# A nanobody against a RelE/StbE family toxin

Our target was a bacterial addiction module toxin of the RelE/StbE family. The site on it had two parts: a short stretch of strand, and a helical surface where small and hydrophobic side chains lay among charged ones, most of them basic.

Here is the target sequence: MVWKIEFASSAEKELARLDKSAARRIVKYLRERVAIDPRASGKSLRGDHAGLWRYRIGDYRVICEILDEKVSVLVVRVGHRKEVYR

And here is the starting nanobody, 123 residues long: QVQLVETGGGLVQPGGSLRLSCTASGFTVSDAAMNWVRQAPGKGLEWLSGISGGGGSTYYVDSVKGRFTISRDNAKNTLYLQMNSLQPDDTAVYFCARGLELAPGDIDLLLYWGQGTQVTVSS

Structure prediction before any mutation:
Amino acid sequence: MVWKIEFASSAEKELARLDKSAARRIVKYLRERVAIDPRASGKSLRGDHAGLWRYRIGDYRVICEILDEKVSVLVVRVGHRKEVYR
Amino acid sequence: QVQLVETGGGLVQPGGSLRLSCTASGFTVSDAAMNWVRQAPGKGLEWLSGISGGGGSTYYVDSVKGRFTISRDNAKNTLYLQMNSLQPDDTAVYFCARGLELAPGDIDLLLYWGQGTQVTVSS
């Protein structure tokens, strides 16, 4: 079962602002890992971000909503680890 | 919800032509960097062609220049690939894909992919 990866418009904009090599690593991770099994890696978030899932790709973080009923993963934030939790 | 659906594949004889269609929903094709990619049996993905959002600048890998033409119909929200002078080594699954930005030759920035359509060139 392959999960569909979708991007919020804000996440697309954040991804577009990254260095190209970082953007490639993130998109590849989403396609090769997250789309195969979104819960095989990453970690659920707590507190104000409860219900969301976070992946680490080097110094970057990707925050997603895993939508089981749609078999899809919605990327809501992409950014450097120091900035994505603000 | 972004969706891409390819149609128009099939069996064609060498020297023949096909036009592939990719119907998009959830976004406007003319605003996006759109691409065609293929995967031959047992081979990796090969980027073929792209068209930029807005102005519609077109790009091709050298092996298909002069034979393949990328275009779009904004009223139908549809991307096309006209393939002429087809040969057996053009046999592949053909995908359309929306990229983060137009990066000719770079499949790693393709965010949304269709399911693919099979093209078989055989006598």

The structures and binding effects I will describe are all computed, so experiments might tell another story. Residues are numbered sequentially along each chain, not by an antibody scheme.

At the start, nearly all the contacts came from the nanobody's third binding loop, CDR3. Its L100 lay against the target's L15 and A16, L109 against A23 and R24, and L111 against F7, E12 and V27. Around these leucines, the binder's R98, E101, D106 and D108 formed salt bridges with the target's E12, K20, R24 and R31, respectively. Along the target's strand, the binder's Y112 rested on E6 and F7 and hydrogen-bonded to the F7 backbone, while framework residues Q1 and V2 met the target's E6 and K4.

## CDR3 across the helices and the strand

The first design made three replacements, A33T, E101P and D108Q, and gave a predicted gain. Binder position 33, in CDR1, had no lasting contact before or after. Proline at 101 gave up the salt bridge to the target's K20 and only grazed A16. Glutamine at 108 still lay against the target's R24, but exchanged the salt bridge to R31 for a backbone hydrogen bond, and the binder's L110 picked up one to R31 as well. So the design improved while losing salt bridges, though we cannot credit any single change. All three were carried forward.

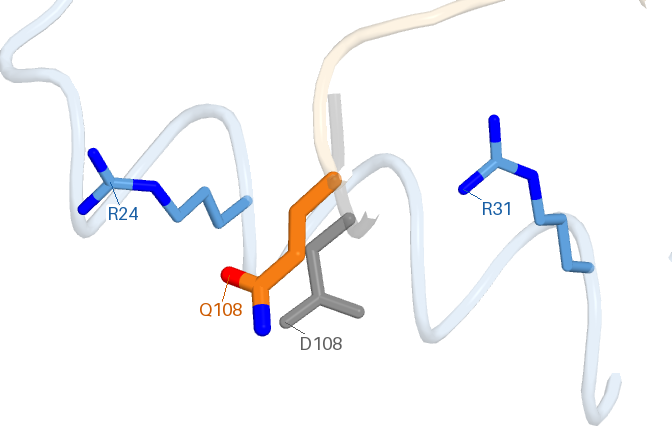
D108Q beside the target's R24 and R31, with the old side chain in gray, the new one in orange and target residues in blue. These views use one predicted model apiece and draw its polar contacts as dashes; the text follows the consensus of the predictions, so the two can differ.

Next came L102I, Q108S and Y112G, with a large predicted loss against the best design so far. The nanobody could no longer be placed reliably, so we have only the old contacts to reason from. L102 had merely brushed the target's K20, and Q108 had met R24 and R31. Glycine at 112 removed the whole ring that had covered the target's E6 and F7, which makes it my main suspect.

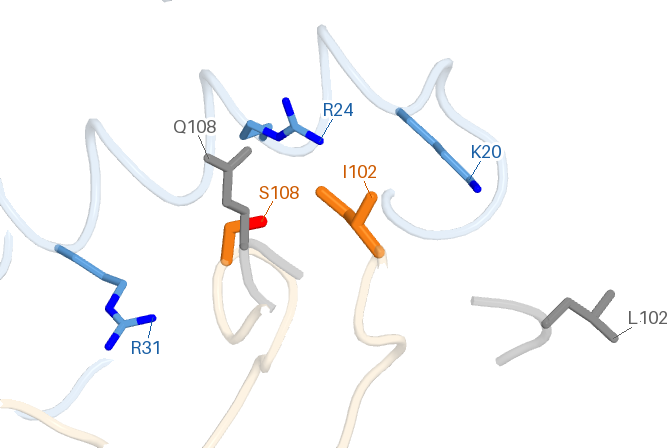
Q108S and L102I, with the target's K20, R24 and R31.

With A103Y, D106E and Y112I, predicted binding was sharply reduced. Again, no dependable arrangement emerged. A103 had been just within reach of the target's K20, and D106 had paired with R24. Isoleucine kept position 112 hydrophobic, but it offered neither a flat ring nor a hydroxyl to the target's strand.

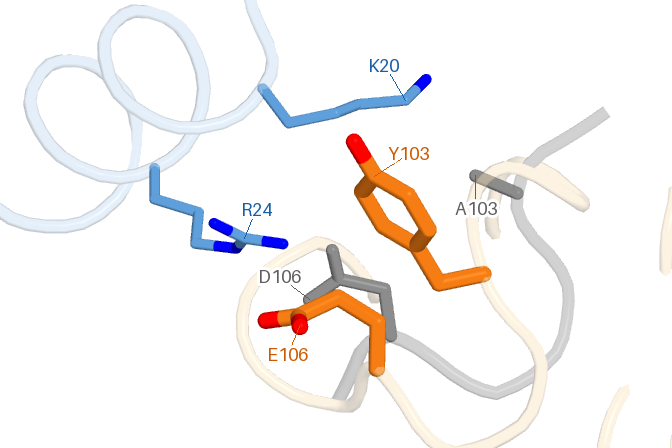
A103Y and D106E near the target's K20 and R24, with the variant laid onto the earlier design's pose.

The combination of R98K, L100W and Y112D brought a large predicted loss too. It altered the partner of the target's E12, enlarged the leucine on L15, and put an acid where tyrosine had lain on the acidic E6. The resulting pose was uncertain. Three designs without Y112 had now fared badly, suggesting that the tyrosine mattered, although it was never replaced alone.

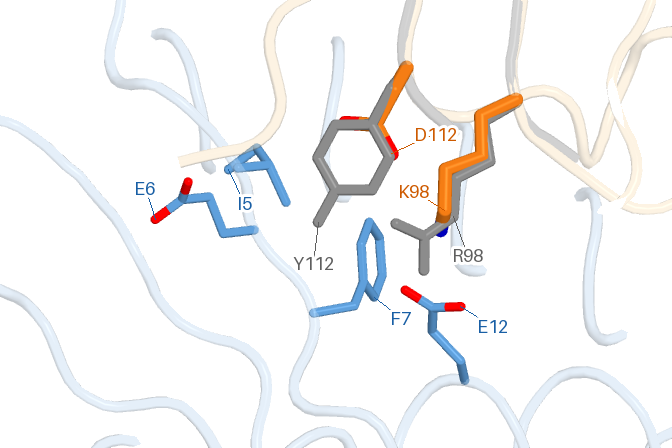
Y112D and R98K, overlaid on the earlier design's pose, with the target's I5, E6, F7 and E12.

## The middle of CDR3

Q108G together with L110F improved predicted binding. Glycine at 108 only skimmed the target's R24 and V27, and phenylalanine at 110 only skimmed V27 and R31. Both positions lost their backbone hydrogen bonds to R31. Elsewhere, the binder's L109 gained contact with the target's K20, while L111 left V27. These contacts do not readily explain a gain, though glycine may have allowed a more comfortable turn in the loop. This became the best design so far.

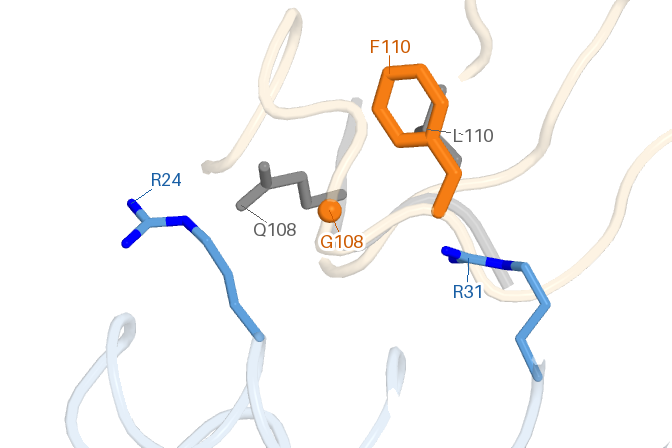
Q108G and L110F, with the target's R24 and R31.

On that background, P101E and P104I produced a further predicted gain, and both were kept. The restored glutamate at 101 settled against the target's A16, which proline had hardly reached, but its original salt bridge to K20 did not return. Position 104 made no regular contact as either residue, and the binder's F110 gained a backbone hydrogen bond to the target's R31. Proline restricts the backbone, so removing two may have let the loop adjust. Notice that E101P and its reversal each appeared in an improved design: a replacement can travel with a gain without causing it.

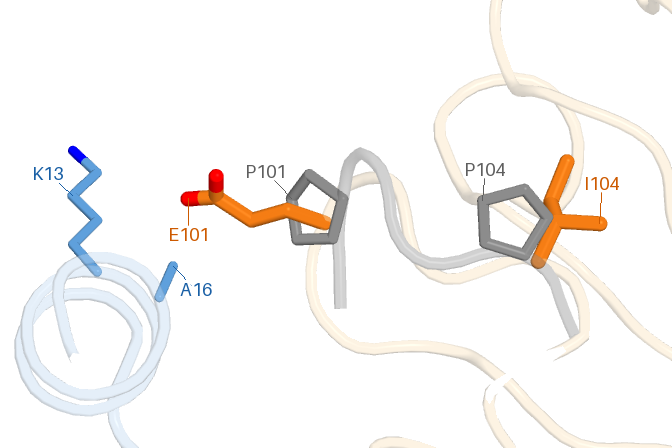
P101E and P104I, with the target's K13 and A16.

## CDR1, CDR2 and the helix-facing side of CDR3

S30R in CDR1 and G53A in CDR2 left predicted binding essentially unchanged. Neither binder position engaged the target before or after, so the added charge and methyl group apparently had little to act on. They were not carried forward.

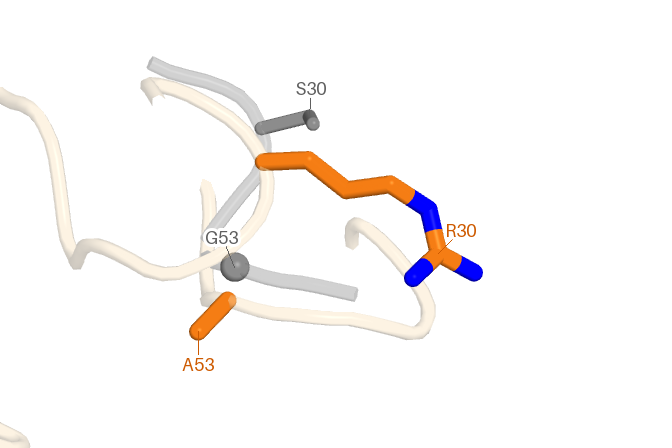
S30R and G53A, with no target residue close enough to be drawn.

The design with L100W and E101D showed a large predicted loss. Leucine had fitted against the target's E12, L15 and A16, whereas tryptophan kept only L15 and A16. Aspartate, one carbon shorter than glutamate, lost the contact that position 101 had made with A16. The binder's L111 newly reached the target's L15, evidently without making up the difference. Either a bulky ring on the helix or a shortened neighbour could have been responsible.

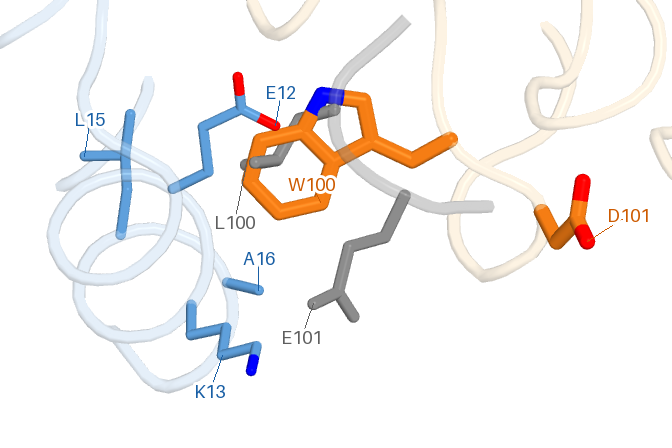
L100W and E101D, with the target's E12, K13, L15 and A16.

Pairing G53A with G55D made no appreciable difference to predicted binding. Both CDR2 positions remained without a stable target contact, even with an acid at 55, and the best design so far stood.

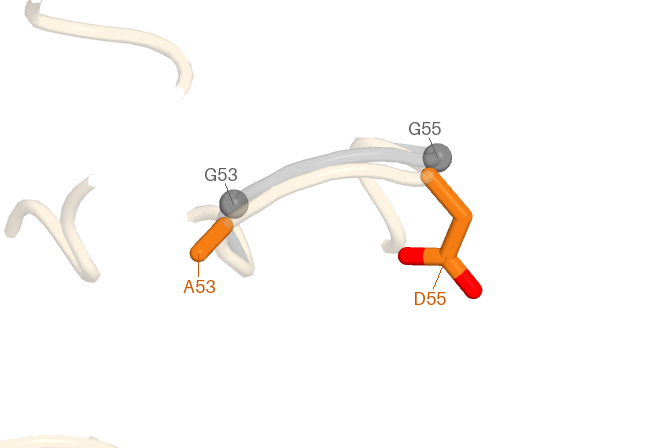
G53A and G55D, with no target residue near enough to show.

When E101P was combined with G108D, predicted binding was reduced. Proline again loosened the contact with the target's A16, while aspartate lay against R24 without forming a salt bridge. The binder also gained a backbone hydrogen bond from L102 to the target's K20, and L111 returned to V27. The added contacts thus gave no net benefit, perhaps because both replacements limited the shapes the loop could take.

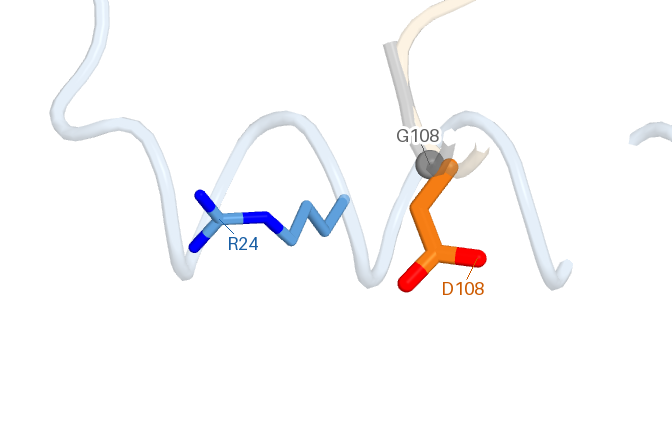
G108D beside the target's R24.

For S30R, G53A and S57T together, predicted binding stayed about level. Like the other two binder positions, 57 in CDR2 had no persistent contact with the target as either residue. None of the three was retained.

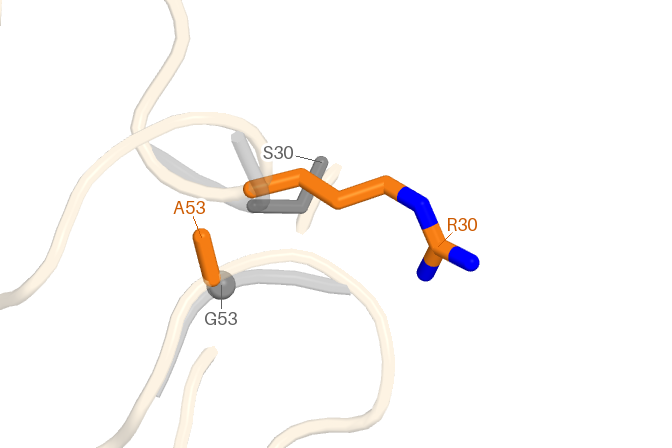
The replacements S30R and G53A, with no target residue within drawing range.

## Opposite the target's R24

D106E and G108E came next, and the result was a predicted loss. The longer acid at 106 kept its salt bridge to the target's R24 and added one to K20. Glutamate at 108 lay along R24 and paired with its charge too. From the contacts alone, you would have expected the opposite outcome. One possible reason is that exposed salt bridges often repay little of the cost of shedding water and immobilizing long side chains.

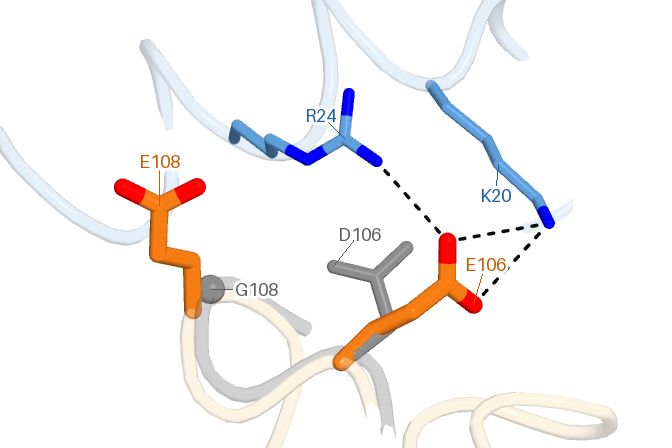
D106E and G108E, with the target's K20 and R24.

S52T with G108E also reduced predicted binding. Position 52 in CDR2 had no sustained contact either way, while E108 again leaned on the target's R24 and formed a salt bridge with it. Every design that exchanged G108 for an acid had now lost ground. I would infer that glycine's small size or backbone freedom was worth more here than a complementary charge, although each design carried a second replacement.

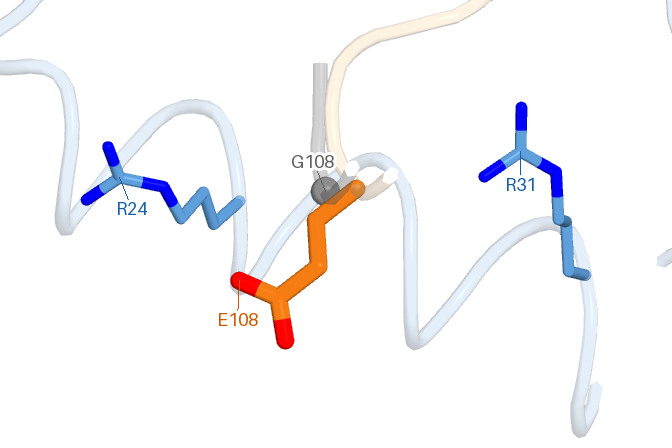
G108E, with the target's R24 and R31.

## The CDR3 leucines and their charged neighbours

Predicted binding fell steeply with R98K and L100K. There was no trustworthy pose to inspect. Lysine preserved the charge at 98, but lacked the broad, forked group that arginine could present to the target's E12. At 100, it put a charge where leucine had covered the target's nonpolar L15 and A16, probably an expensive place for one.

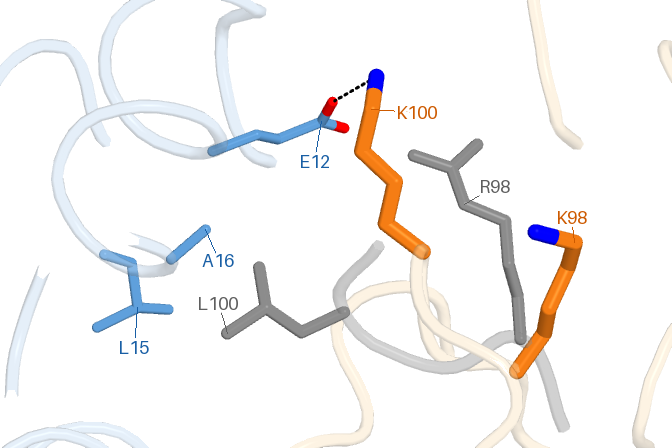
L100K and R98K, with the target's E12, L15 and A16.

E101W plus L109E gave a large predicted loss. The nanobody's placement became uncertain here as well. L109 had lain across the target's K20, A23 and R24. Those basic residues might seem to invite an acid, but their hydrocarbon stems, together with alanine, can form a surface better suited to leucine. Tryptophan at 101 may also have crowded the target's A16.

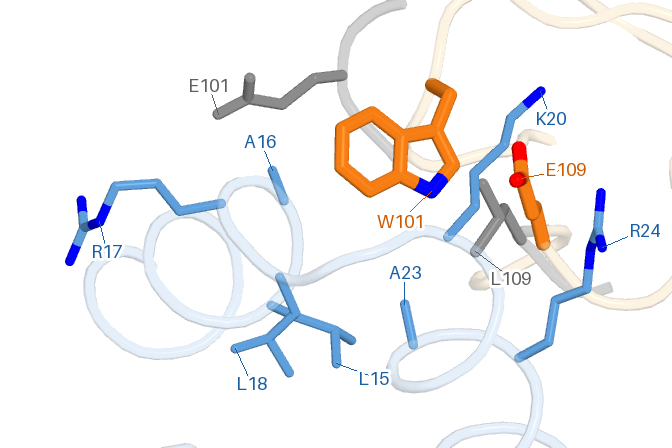
L109E and E101W, with the target's L15, A16, R17, L18, K20, A23 and R24.

Another design carried L109W and L111N, and its predicted binding was greatly reduced. With no reliable complex, the explanation remains an inference. Tryptophan may have been too large for the surface around the target's A23, while asparagine brought a polar amide to the spot where leucine had met the target's F7 and E12.

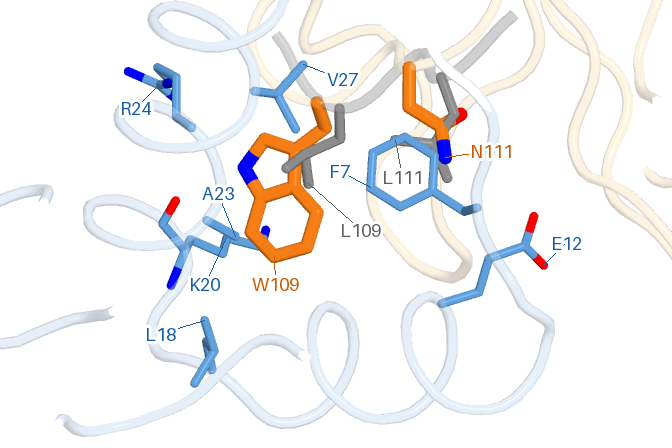
L109W and L111N, with the target's F7, E12, L18, K20, A23, R24 and V27.

From D106E and L111W came a large predicted loss. No convincing binding geometry was found. D106 had paired with the target's R24, and glutamate had preserved that pairing in an earlier design, so suspicion falls mainly on the tryptophan. The space that L111 occupied beside the target's F7 and E12 seemed to require a particular size as well as a nonpolar side chain.

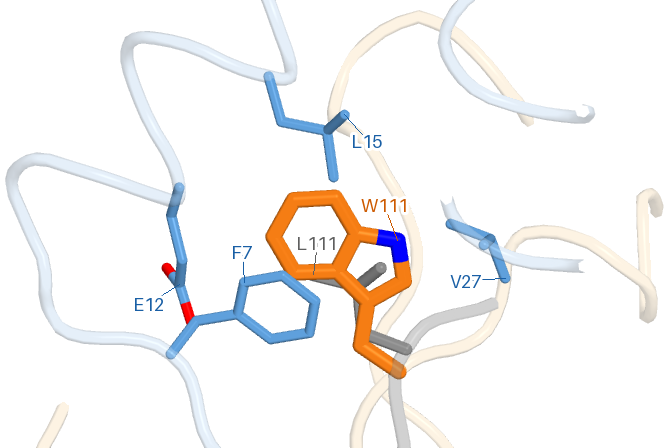
L111W among the target's F7, E12, L15 and V27.

With R98F and L109I, predicted binding was much reduced. Phenylalanine lost the salt bridge to the target's E12 and found no steady contact in its place. Isoleucine at 109 held on to the target's A23 and R24 but not K20. The effects spread: the binder's E101 came away from A16 and its L111 from E12, although Y112 gained a hydrogen bond to that glutamate. Losing arginine plausibly unsettled the loop, but the different branching at 109 may have contributed.

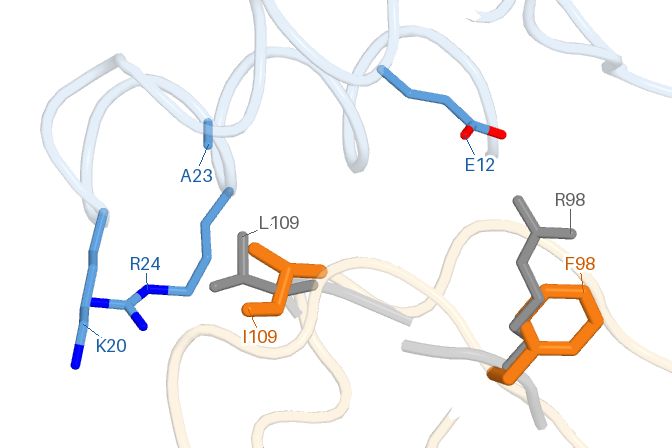
L109I and R98F, with the target's E12, K20, A23 and R24.

## The interface as a whole

The best design overall was the one reached with P101E and P104I, and it showed a large predicted gain over the start. Because position 101 had returned to glutamate, its net replacements were A33T, P104I, D108G and L110F. Its interface was modelled with confidence.

Here is its sequence: QVQLVETGGGLVQPGGSLRLSCTASGFTVSDATMNWVRQAPGKGLEWLSGISGGGGSTYYVDSVKGRFTISRDNAKNTLYLQMNSLQPDDTAVYFCARGLELAIGDIGLFLYWGQGTQVTVSS

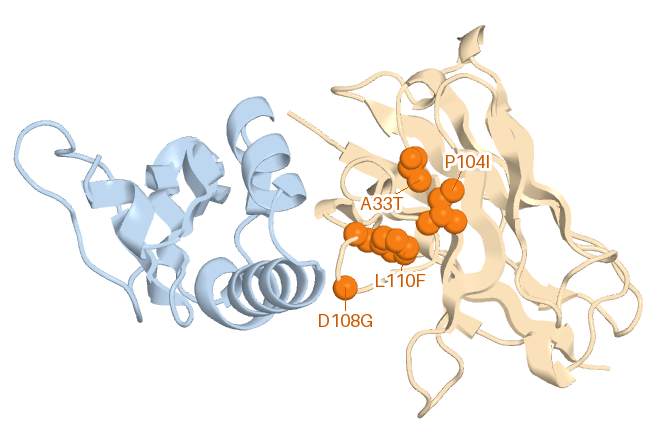
The whole final complex, with the target in pale blue, the binder in pale orange and the side chains that differ from the start as orange spheres.

So what did this target want from a binder? The predictions favored a CDR3 with leucine-sized hydrophobic side chains at three places: L100 on the target's E12, L15 and A16, L109 on its K20, A23 and R24, and L111 on its F7 and E12. They favored tyrosine at 112 along the target's strand, which the nanobody's first two residues also contacted, and arginine at 98 opposite the target's E12. The best design also kept D106 paired with the target's R24 and E101 against A16, with a backbone hydrogen bond between F110 and R31. Since replacements always came in groups, each of these preferences is an inference.

Between those anchors, the predictions favored glycine at 108 and a loop free of prolines at 101 and 104, and they were largely indifferent to the changes tried at binder positions 30, 53, 55 and 57. They argued against putting tryptophan or a polar or charged residue in place of the three leucines, against giving up R98 or Y112, and against adding an acid at 108 simply because the target had arginines nearby.